Mutating a minibinder against signal peptidase I

The target is signal peptidase I from Herbaspirillum huttiense, possibly a single domain of it: MYLVKIDNSFRPQRGEVVAFKAPHGLMLPQFDGKIIAKLVAGVPGDRVLIKNDRAYVNGQFIGELILNGKLGKSPGAFDRDEIVPEGKLFVIGTLPRSYDGRYWGFLNQDVLIGHVTPLL

The starting design is a minibinder of 78 residues: QAYSNEIYAVYDPNGDLLAIIDGISPRQATAYIRIPGTNRLRRVIVPLDDDPGVDTDKLTVDQLAERAARKVLRIIAQ

Predicted structure:
Amino acid sequence: MYLVKIDNSFRPQRGEVVAFKAPHGLMLPQFDGKIIAKLVAGVPGDRVLIKNDRAYVNGQFIGELILNGKLGKSPGAFDRDEIVPEGKLFVIGTLPRSYDGRYWGFLNQDVLIGHVTPLL
Amino acid sequence: QAYSNEIYAVYDPNGDLLAIIDGISPRQATAYIRIPGTNRLRRVIVPLDDDPGVDTDKLTVDQLAERAARKVLRIIAQ
Repeated sequence: MYLVKIDNSFRPQRGEVVAFKAPHGLMLPQFDGKIIAKLVAGVPGDRVLIKNDRAYVNGQFIGELILNGKLGKSPGAFDRDEIVPEGKLFVIGTLPRSYDGRYWGFLNQDVLIGHVTPLL
Repeated sequence: QAYSNEIYAVYDPNGDLLAIIDGISPRQATAYIRIPGTNRLRRVIVPLDDDPGVDTDKLTVDQLAERAARKVLRIIAQ
């Protein structure tokens, strides 16, 4: 359960949990158009490094990539060294098996709908 | 008394809308709860100051919205 504060003009910060409408083709097909919550791990200008299936933002370890086998990929298939572009975000889930920006790259900020408070 | 133009939405874990909440004050909030199996919403006034253990005048708008959302979830679960 998620409580979303609707805000179409907010500027996401690292460490915020944000809600977005899943763009067609970004995630698994069953999630197309669903509201997804992820943590902002990187903002424009941040360096995202994935090396040996370990993800870093500006040198800080973010987590491992453990879905390679499930996705039919070899070790190191998602390795990259990129700067987050303007208008984009690097987002991750809080669970180790989250399918997120570590695998599919950067999220367009224009799909954001607001700030998230989890309801447990 | 808090005054707010903020709009909040409640989603289930699958990303489907359960309710929209606005009209938030220390006394109450307005919830628009999705009628199951439809795209229609029903309007419900959610009292917030009905627990003597909680002083809603001391709550922020975000805290009032969370309180309203938790009451909406109880209504939906009935």

The site centers on the target's opening stretch, M1 to I6. The binder's first strand runs alongside it, with binder I7, A9 and Y11 forming backbone hydrogen bonds to target I6, V4 and Y2, respectively. The following binder loop meets target M1, K34 and I35, and a binder helix lies against target M1, L3, K5 and L119.

Every structure and binding outcome here comes from computation, with nothing measured. Each mutant is built on the working design, the best binder so far, and compared with it. All mutations are in the binder.

The first mutant changes P to E at position 13, and predicted binding is about the same. Proline in this loop rests against target M1, whereas glutamate hydrogen bonds to that residue's backbone. The exchange appears to be even, and P13 stays.

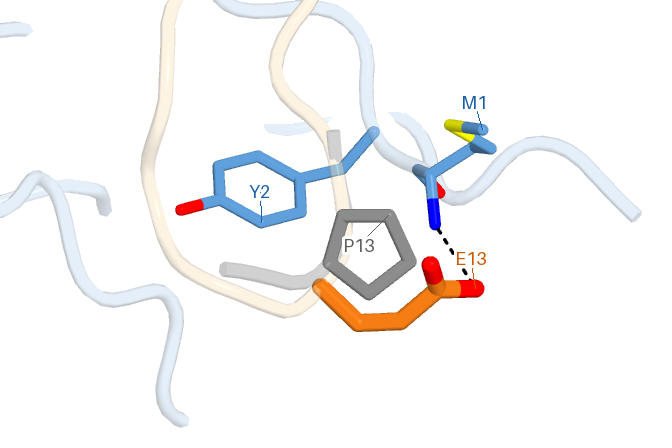
P to E at position 13 beside target M1 and Y2, with the old side chain gray, the new one orange and target residues blue. Here and below, any dashes link polar atoms that lie close in one sampled model; a bond that most other predictions lack is treated as absent in the text.

Changing Y to V at position 11 makes predicted binding stronger. Valine keeps the backbone bond to target Y2 and still touches Y2 and I35, but gives up tyrosine's contacts with target V4 and I113. Binder L73 also leaves target L119. A compact, nonpolar residue that favors strands may fit here better than a large ring, even while touching less. V11 enters the working design.

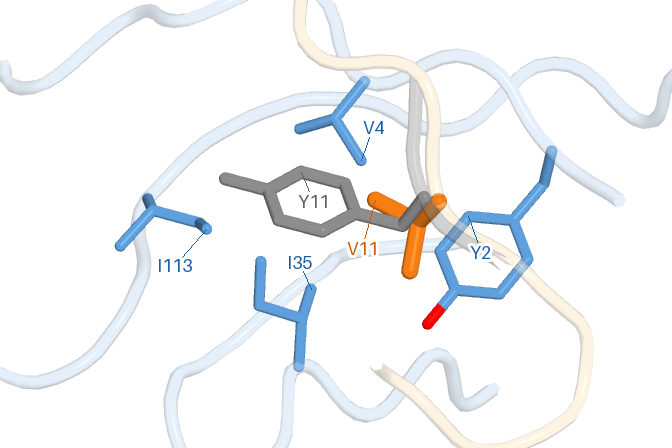
Y to V at position 11, with target Y2, V4, I35 and I113.

The next mutant pairs I to E at position 7 with D to W at position 62, and predicted binding is weaker. E7 retains isoleucine's backbone bond and packing with target I6. W62 lies against target L3, K5 and T117 but cannot form aspartate's salt bridge to K5. Losing that charge pair could be costly, as could placing a charge beside nonpolar I6. Neither mutation is kept.

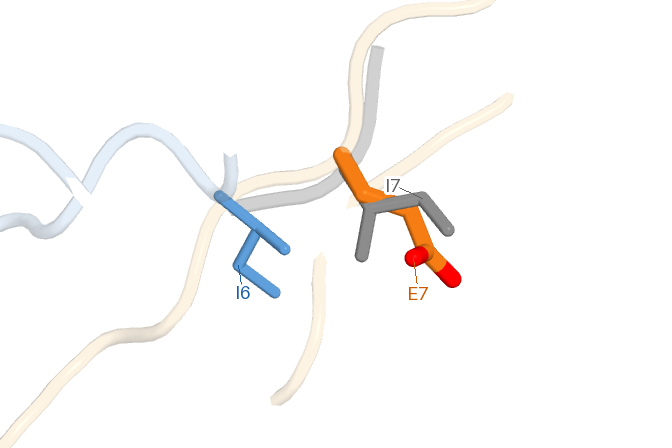
I to E at position 7, next to target I6.

With A to L at position 9, predicted binding is stronger. Alanine offers only a backbone bond to target V4. Leucine preserves it and adds packing against target V4 and I6, which probably reinforces the strand pairing by covering nonpolar surface. L9 is carried forward.

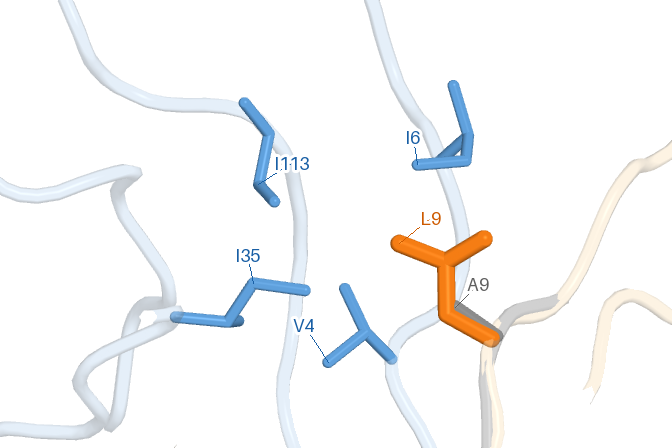
A to L at position 9, among target V4, I6, I35 and I113.

Combining L to M at position 9 with A to G at position 65 weakens predicted binding. Methionine keeps leucine's contacts and also reaches target I35 and I113, while position 65 only grazes target L3 in either form. Methionine's flexibility or glycine's tendency to loosen a helix might outweigh the added reach, but their effects cannot be separated. Both are dropped.

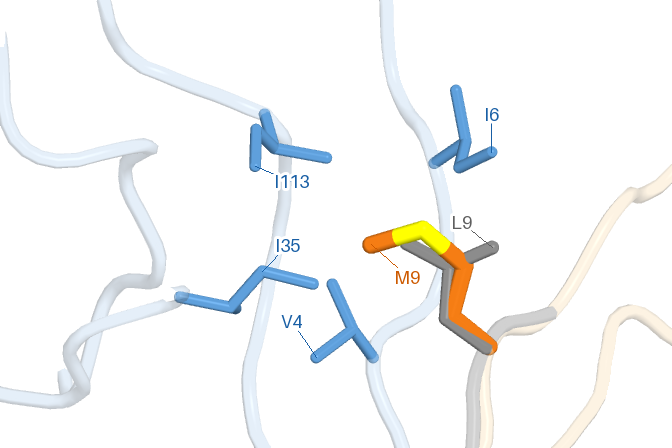
L to M at position 9, with target V4, I6, I35 and I113.

After a change of D to I at position 12, predicted binding is much weaker. Both residues touch target M1, so the contacts do not explain the loss. Aspartate often stabilizes turns and may support this loop in a way that isoleucine cannot. D12 remains.

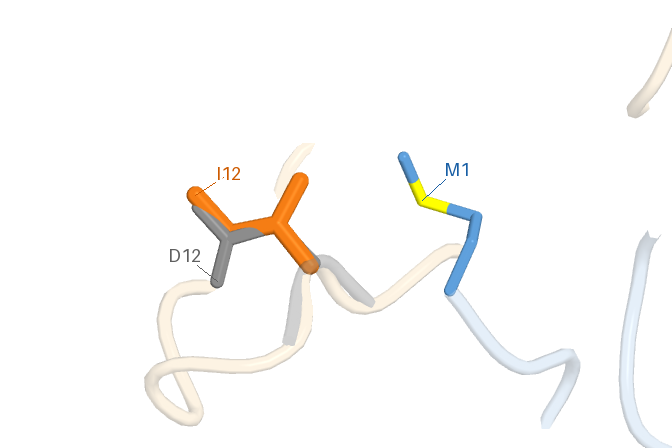
D to I at position 12, beside target M1.

Mutating L to Y at position 18, in the second strand, gives weaker predicted binding. Tyrosine meets target M1 as leucine does, and binder R70 gains contact with target L119. Nothing there accounts for the decline, though the ring may fit less comfortably beside M1. The working design keeps L18.

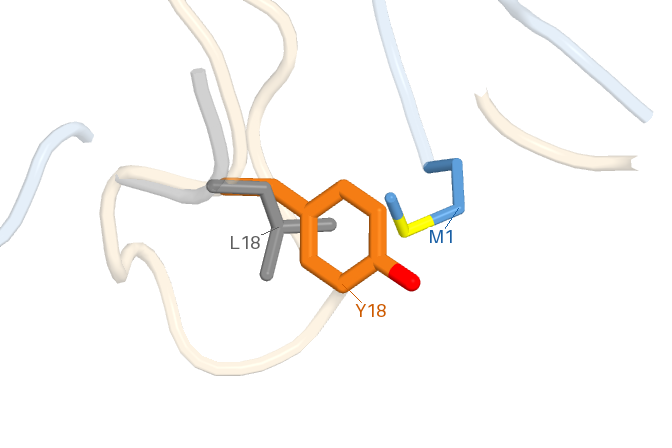
L to Y at position 18, beside target M1.

Together, Y to F at position 8 and I to E at position 20 strengthen predicted binding. Phenylalanine lies against target L3 and K5 just as tyrosine does, and neither residue at position 20 has a lasting contact with the target. Removing the hydroxyl may suit the nonpolar parts of L3 and K5, or glutamate may act indirectly. This mutant cannot assign the credit, and both mutations join the working design.

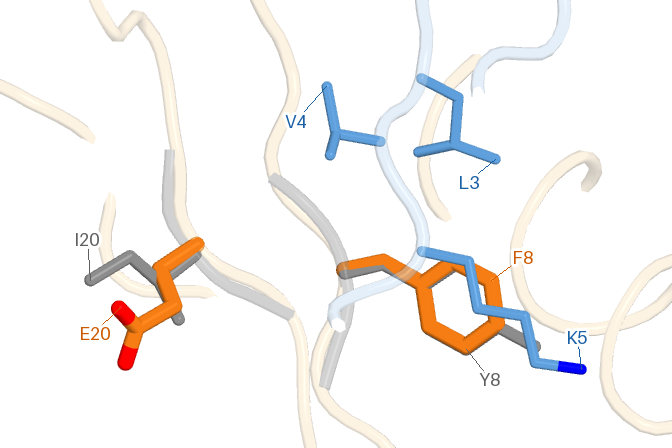
Y to F at position 8 and I to E at position 20, with target L3, V4 and K5.

A mutant carrying L to A at position 9 and V to L at position 10 has much weaker predicted binding. Alanine keeps its backbone bond but loses the packing against target V4 and I6. Position 10 only brushes the target before and after. Elsewhere, binder A69 gains contact with target L3, while binder L17 loses the contact it has in the working design with target I35. Lost packing plausibly contributes, and the pair is discarded.

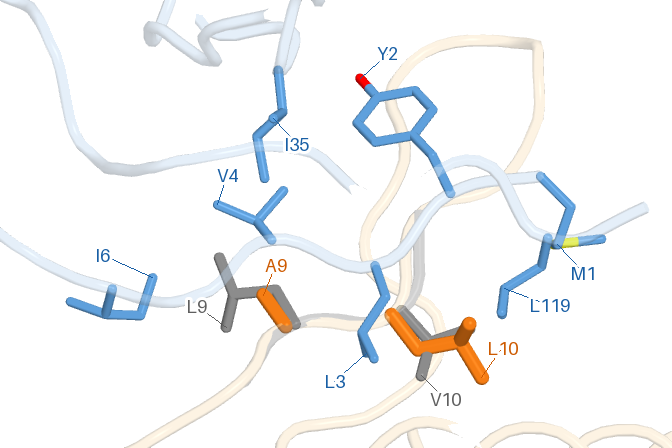
L to A at position 9 and V to L at position 10, with target M1, Y2, L3, V4, I6, I35 and L119.

On its own, L to A at position 9 makes predicted binding weaker. Again the side chain no longer reaches target V4 and I6, and binder L17 parts from target I35. This supports the value of L9, which stays. The drop is smaller than in the preceding mutant, suggesting that leucine at position 10 carries a cost of its own.

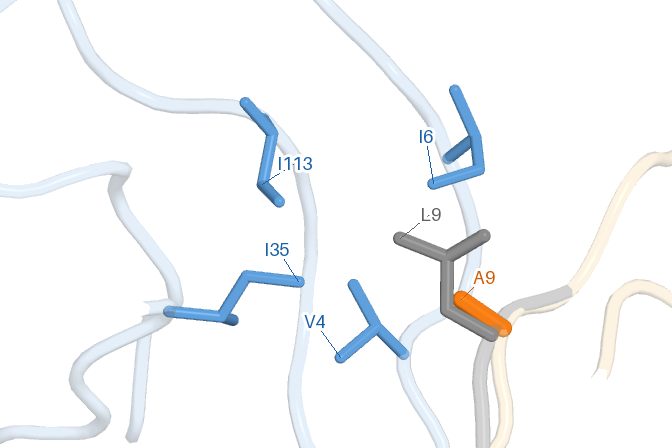
L to A at position 9, with target V4, I6, I35 and I113.

When V to T at position 11 accompanies A to Y at position 69, predicted binding is far weaker. In the working design, V11 touches target Y2 and I35, and A69 now sits against target L119. The mutant cannot be placed reliably on the target, so there are no new contacts to interpret. Neither mutation is adopted.

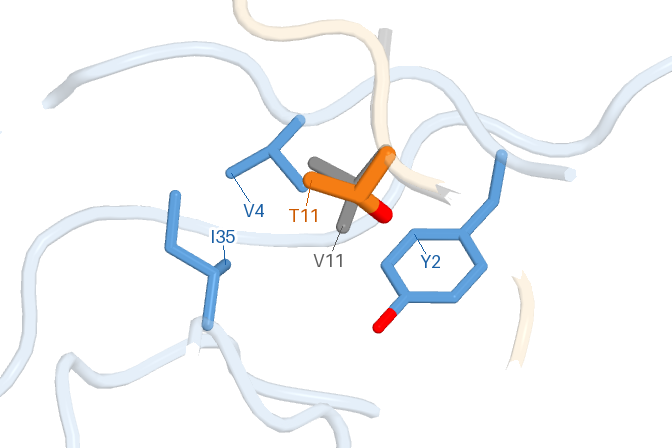
V to T at position 11, with target Y2, V4 and I35.

Next comes L to W at position 17, for which predicted binding is weaker. Either side chain reaches target I35 from the loop, but with tryptophan present, binder L9 loses its packing against target V4. The bulky ring may disturb the neighboring strand's fit, and L17 is retained.

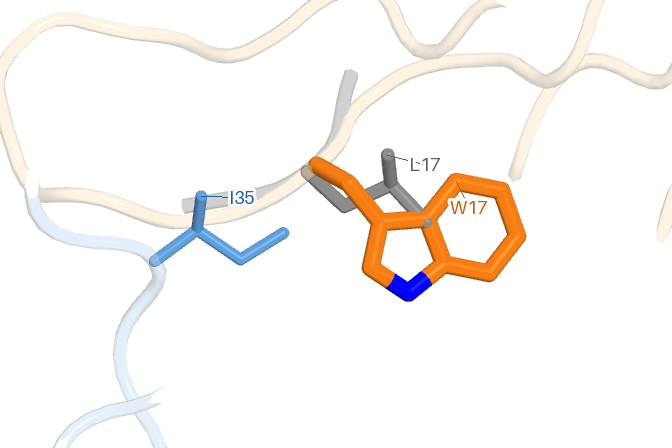
L to W at position 17, next to target I35.

Taken alone, V to T at position 11 weakens predicted binding. Threonine holds the backbone bond to target Y2 and the contact with I35 but stops packing against Y2. Binder L9 and L17 also lose their packing with target V4 and I35, respectively. Since threonine resembles valine in shape, its polar hydroxyl is the likely problem in this nonpolar cluster. V11 stays.

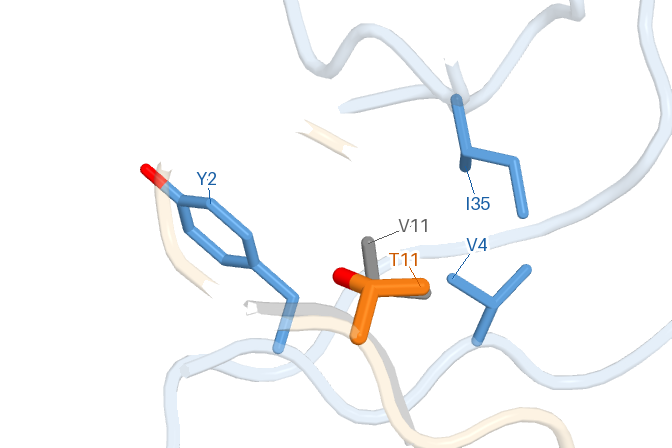
V to T at position 11, near target Y2, V4 and I35.

Changing A to V at position 69 leaves predicted binding much weaker. This helix position switches its contact from target L119 to L3. Binder E66 also loses L119, and binder D12 and P13 lose target M1, which binder V10 now touches. Such scattered changes suggest that the extra bulk shifts how the binder sits. A69 is kept.

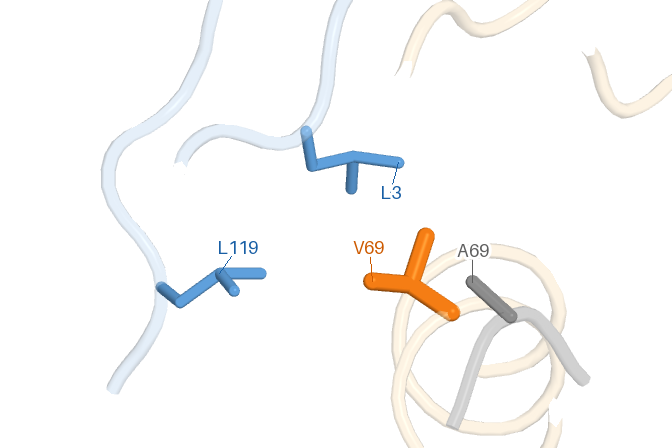
A to V at position 69, with target L3 and L119.

For V to F at position 11, predicted binding is far weaker. Phenylalanine keeps valine's contacts and adds target V4, but binder L9 no longer packs against V4. Target I35 loses both its backbone bond to binder G15 and its contact with binder L17. The ring seems to crowd its neighbors, consistent with valine also outperforming tyrosine. The mutation is set aside.

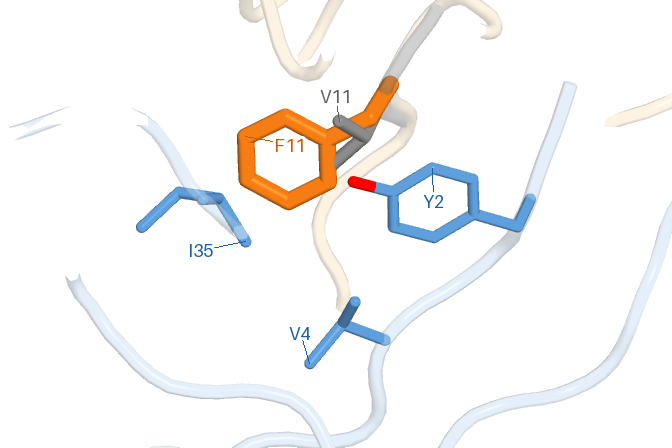
V to F at position 11, with target Y2, V4 and I35.

Swapping I to L at position 7 leaves predicted binding essentially unchanged. Both residues form the backbone bond to target I6 and pack against it, as their similar size and nonpolar character would suggest. The working design retains I7.

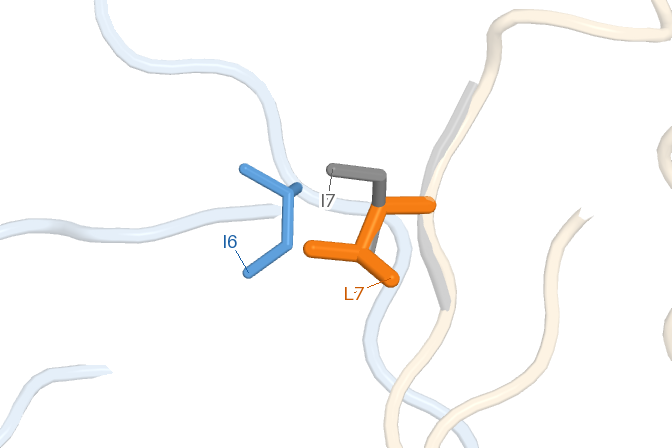
I to L at position 7, beside target I6.

With I to W at position 7, predicted binding is weaker. The bond and packing with target I6 persist, and binder F8 gains contact with target V4, so the contacts offer no clear cause. A medium aliphatic side chain may simply fit better than a broad ring. I7 stays.

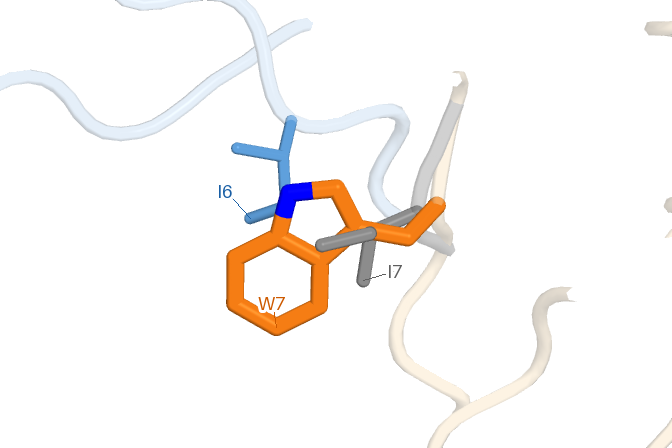
I to W at position 7, beside target I6.

Pairing F to Y at position 8 with L to A at position 9 makes predicted binding much weaker. Tyrosine still touches target L3 and K5, while alanine keeps its backbone bond and forfeits the packing with target V4 and I6. The loss exceeds that from alanine alone, which suggests that phenylalanine is preferred at position 8 although both rings have the same partners. F8 and L9 remain.

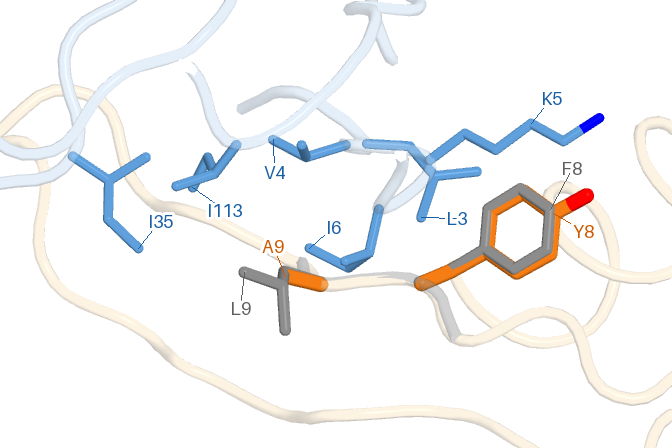
F to Y at position 8 and L to A at position 9, with target L3, V4, K5, I6, I35 and I113.

Mutating A to L at position 69 gives far weaker predicted binding. Leucine maintains the contact with target L119, but binder D12 loses target M1 and binder D62 loses its salt bridge to target K5. As with valine, a larger residue here appears to disrupt contacts elsewhere, and the mutation is not kept.

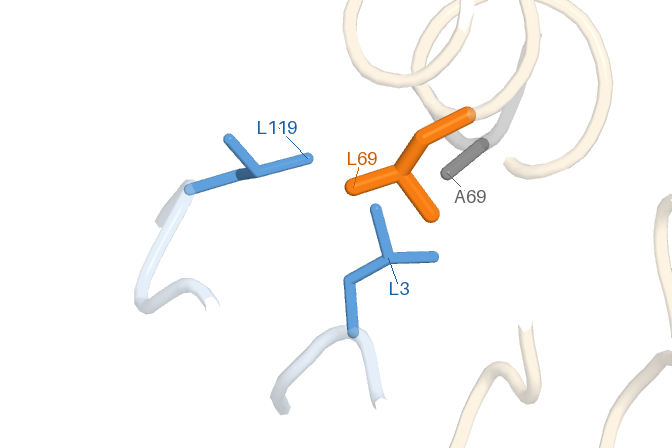
A to L at position 69, with target L3 and L119.

The best design overall carries Y to F at position 8, A to L at position 9, Y to V at position 11 and I to E at position 20. Its predicted binding is much stronger than the starting design's, and its interface is modelled with confidence.

Its sequence is: QAYSNEIFLVVDPNGDLLAEIDGISPRQATAYIRIPGTNRLRRVIVPLDDDPGVDTDKLTVDQLAERAARKVLRIIAQ

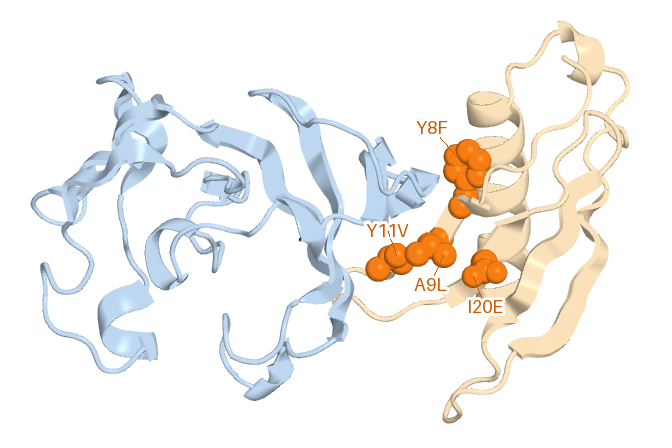
The whole final complex, with the target pale blue, the binder pale orange and side chains that differ from the start as orange spheres.

For this target, the predictions favor a binder strand that pairs with the backbone of target Y2, V4 and I6 and carries nonpolar side chains of suitable size. That means isoleucine or leucine at position 7, probably phenylalanine at 8, leucine at 9 and compact valine at 11. Around the strand, the favored design holds target I35 with G15 and L17, and surrounds target M1 with D12, P13, L18 and L73, though position 13 tolerates glutamate. Acidic binder residues meet the target's lysines, with E6 and D62 at K5 and D16 at K34. In the helix, small A69 is preferred beside target L119. Binder E20 has no demonstrated role of its own.

The predictions disfavor enlarging position 69, shrinking position 9 to alanine, putting isoleucine at 12 or threonine at 11, and placing large aromatic rings at 7, 11, 17 or 18. They favor side chains that fill the available nonpolar space while leaving their neighbors' packing, backbone bonds and salt bridges intact.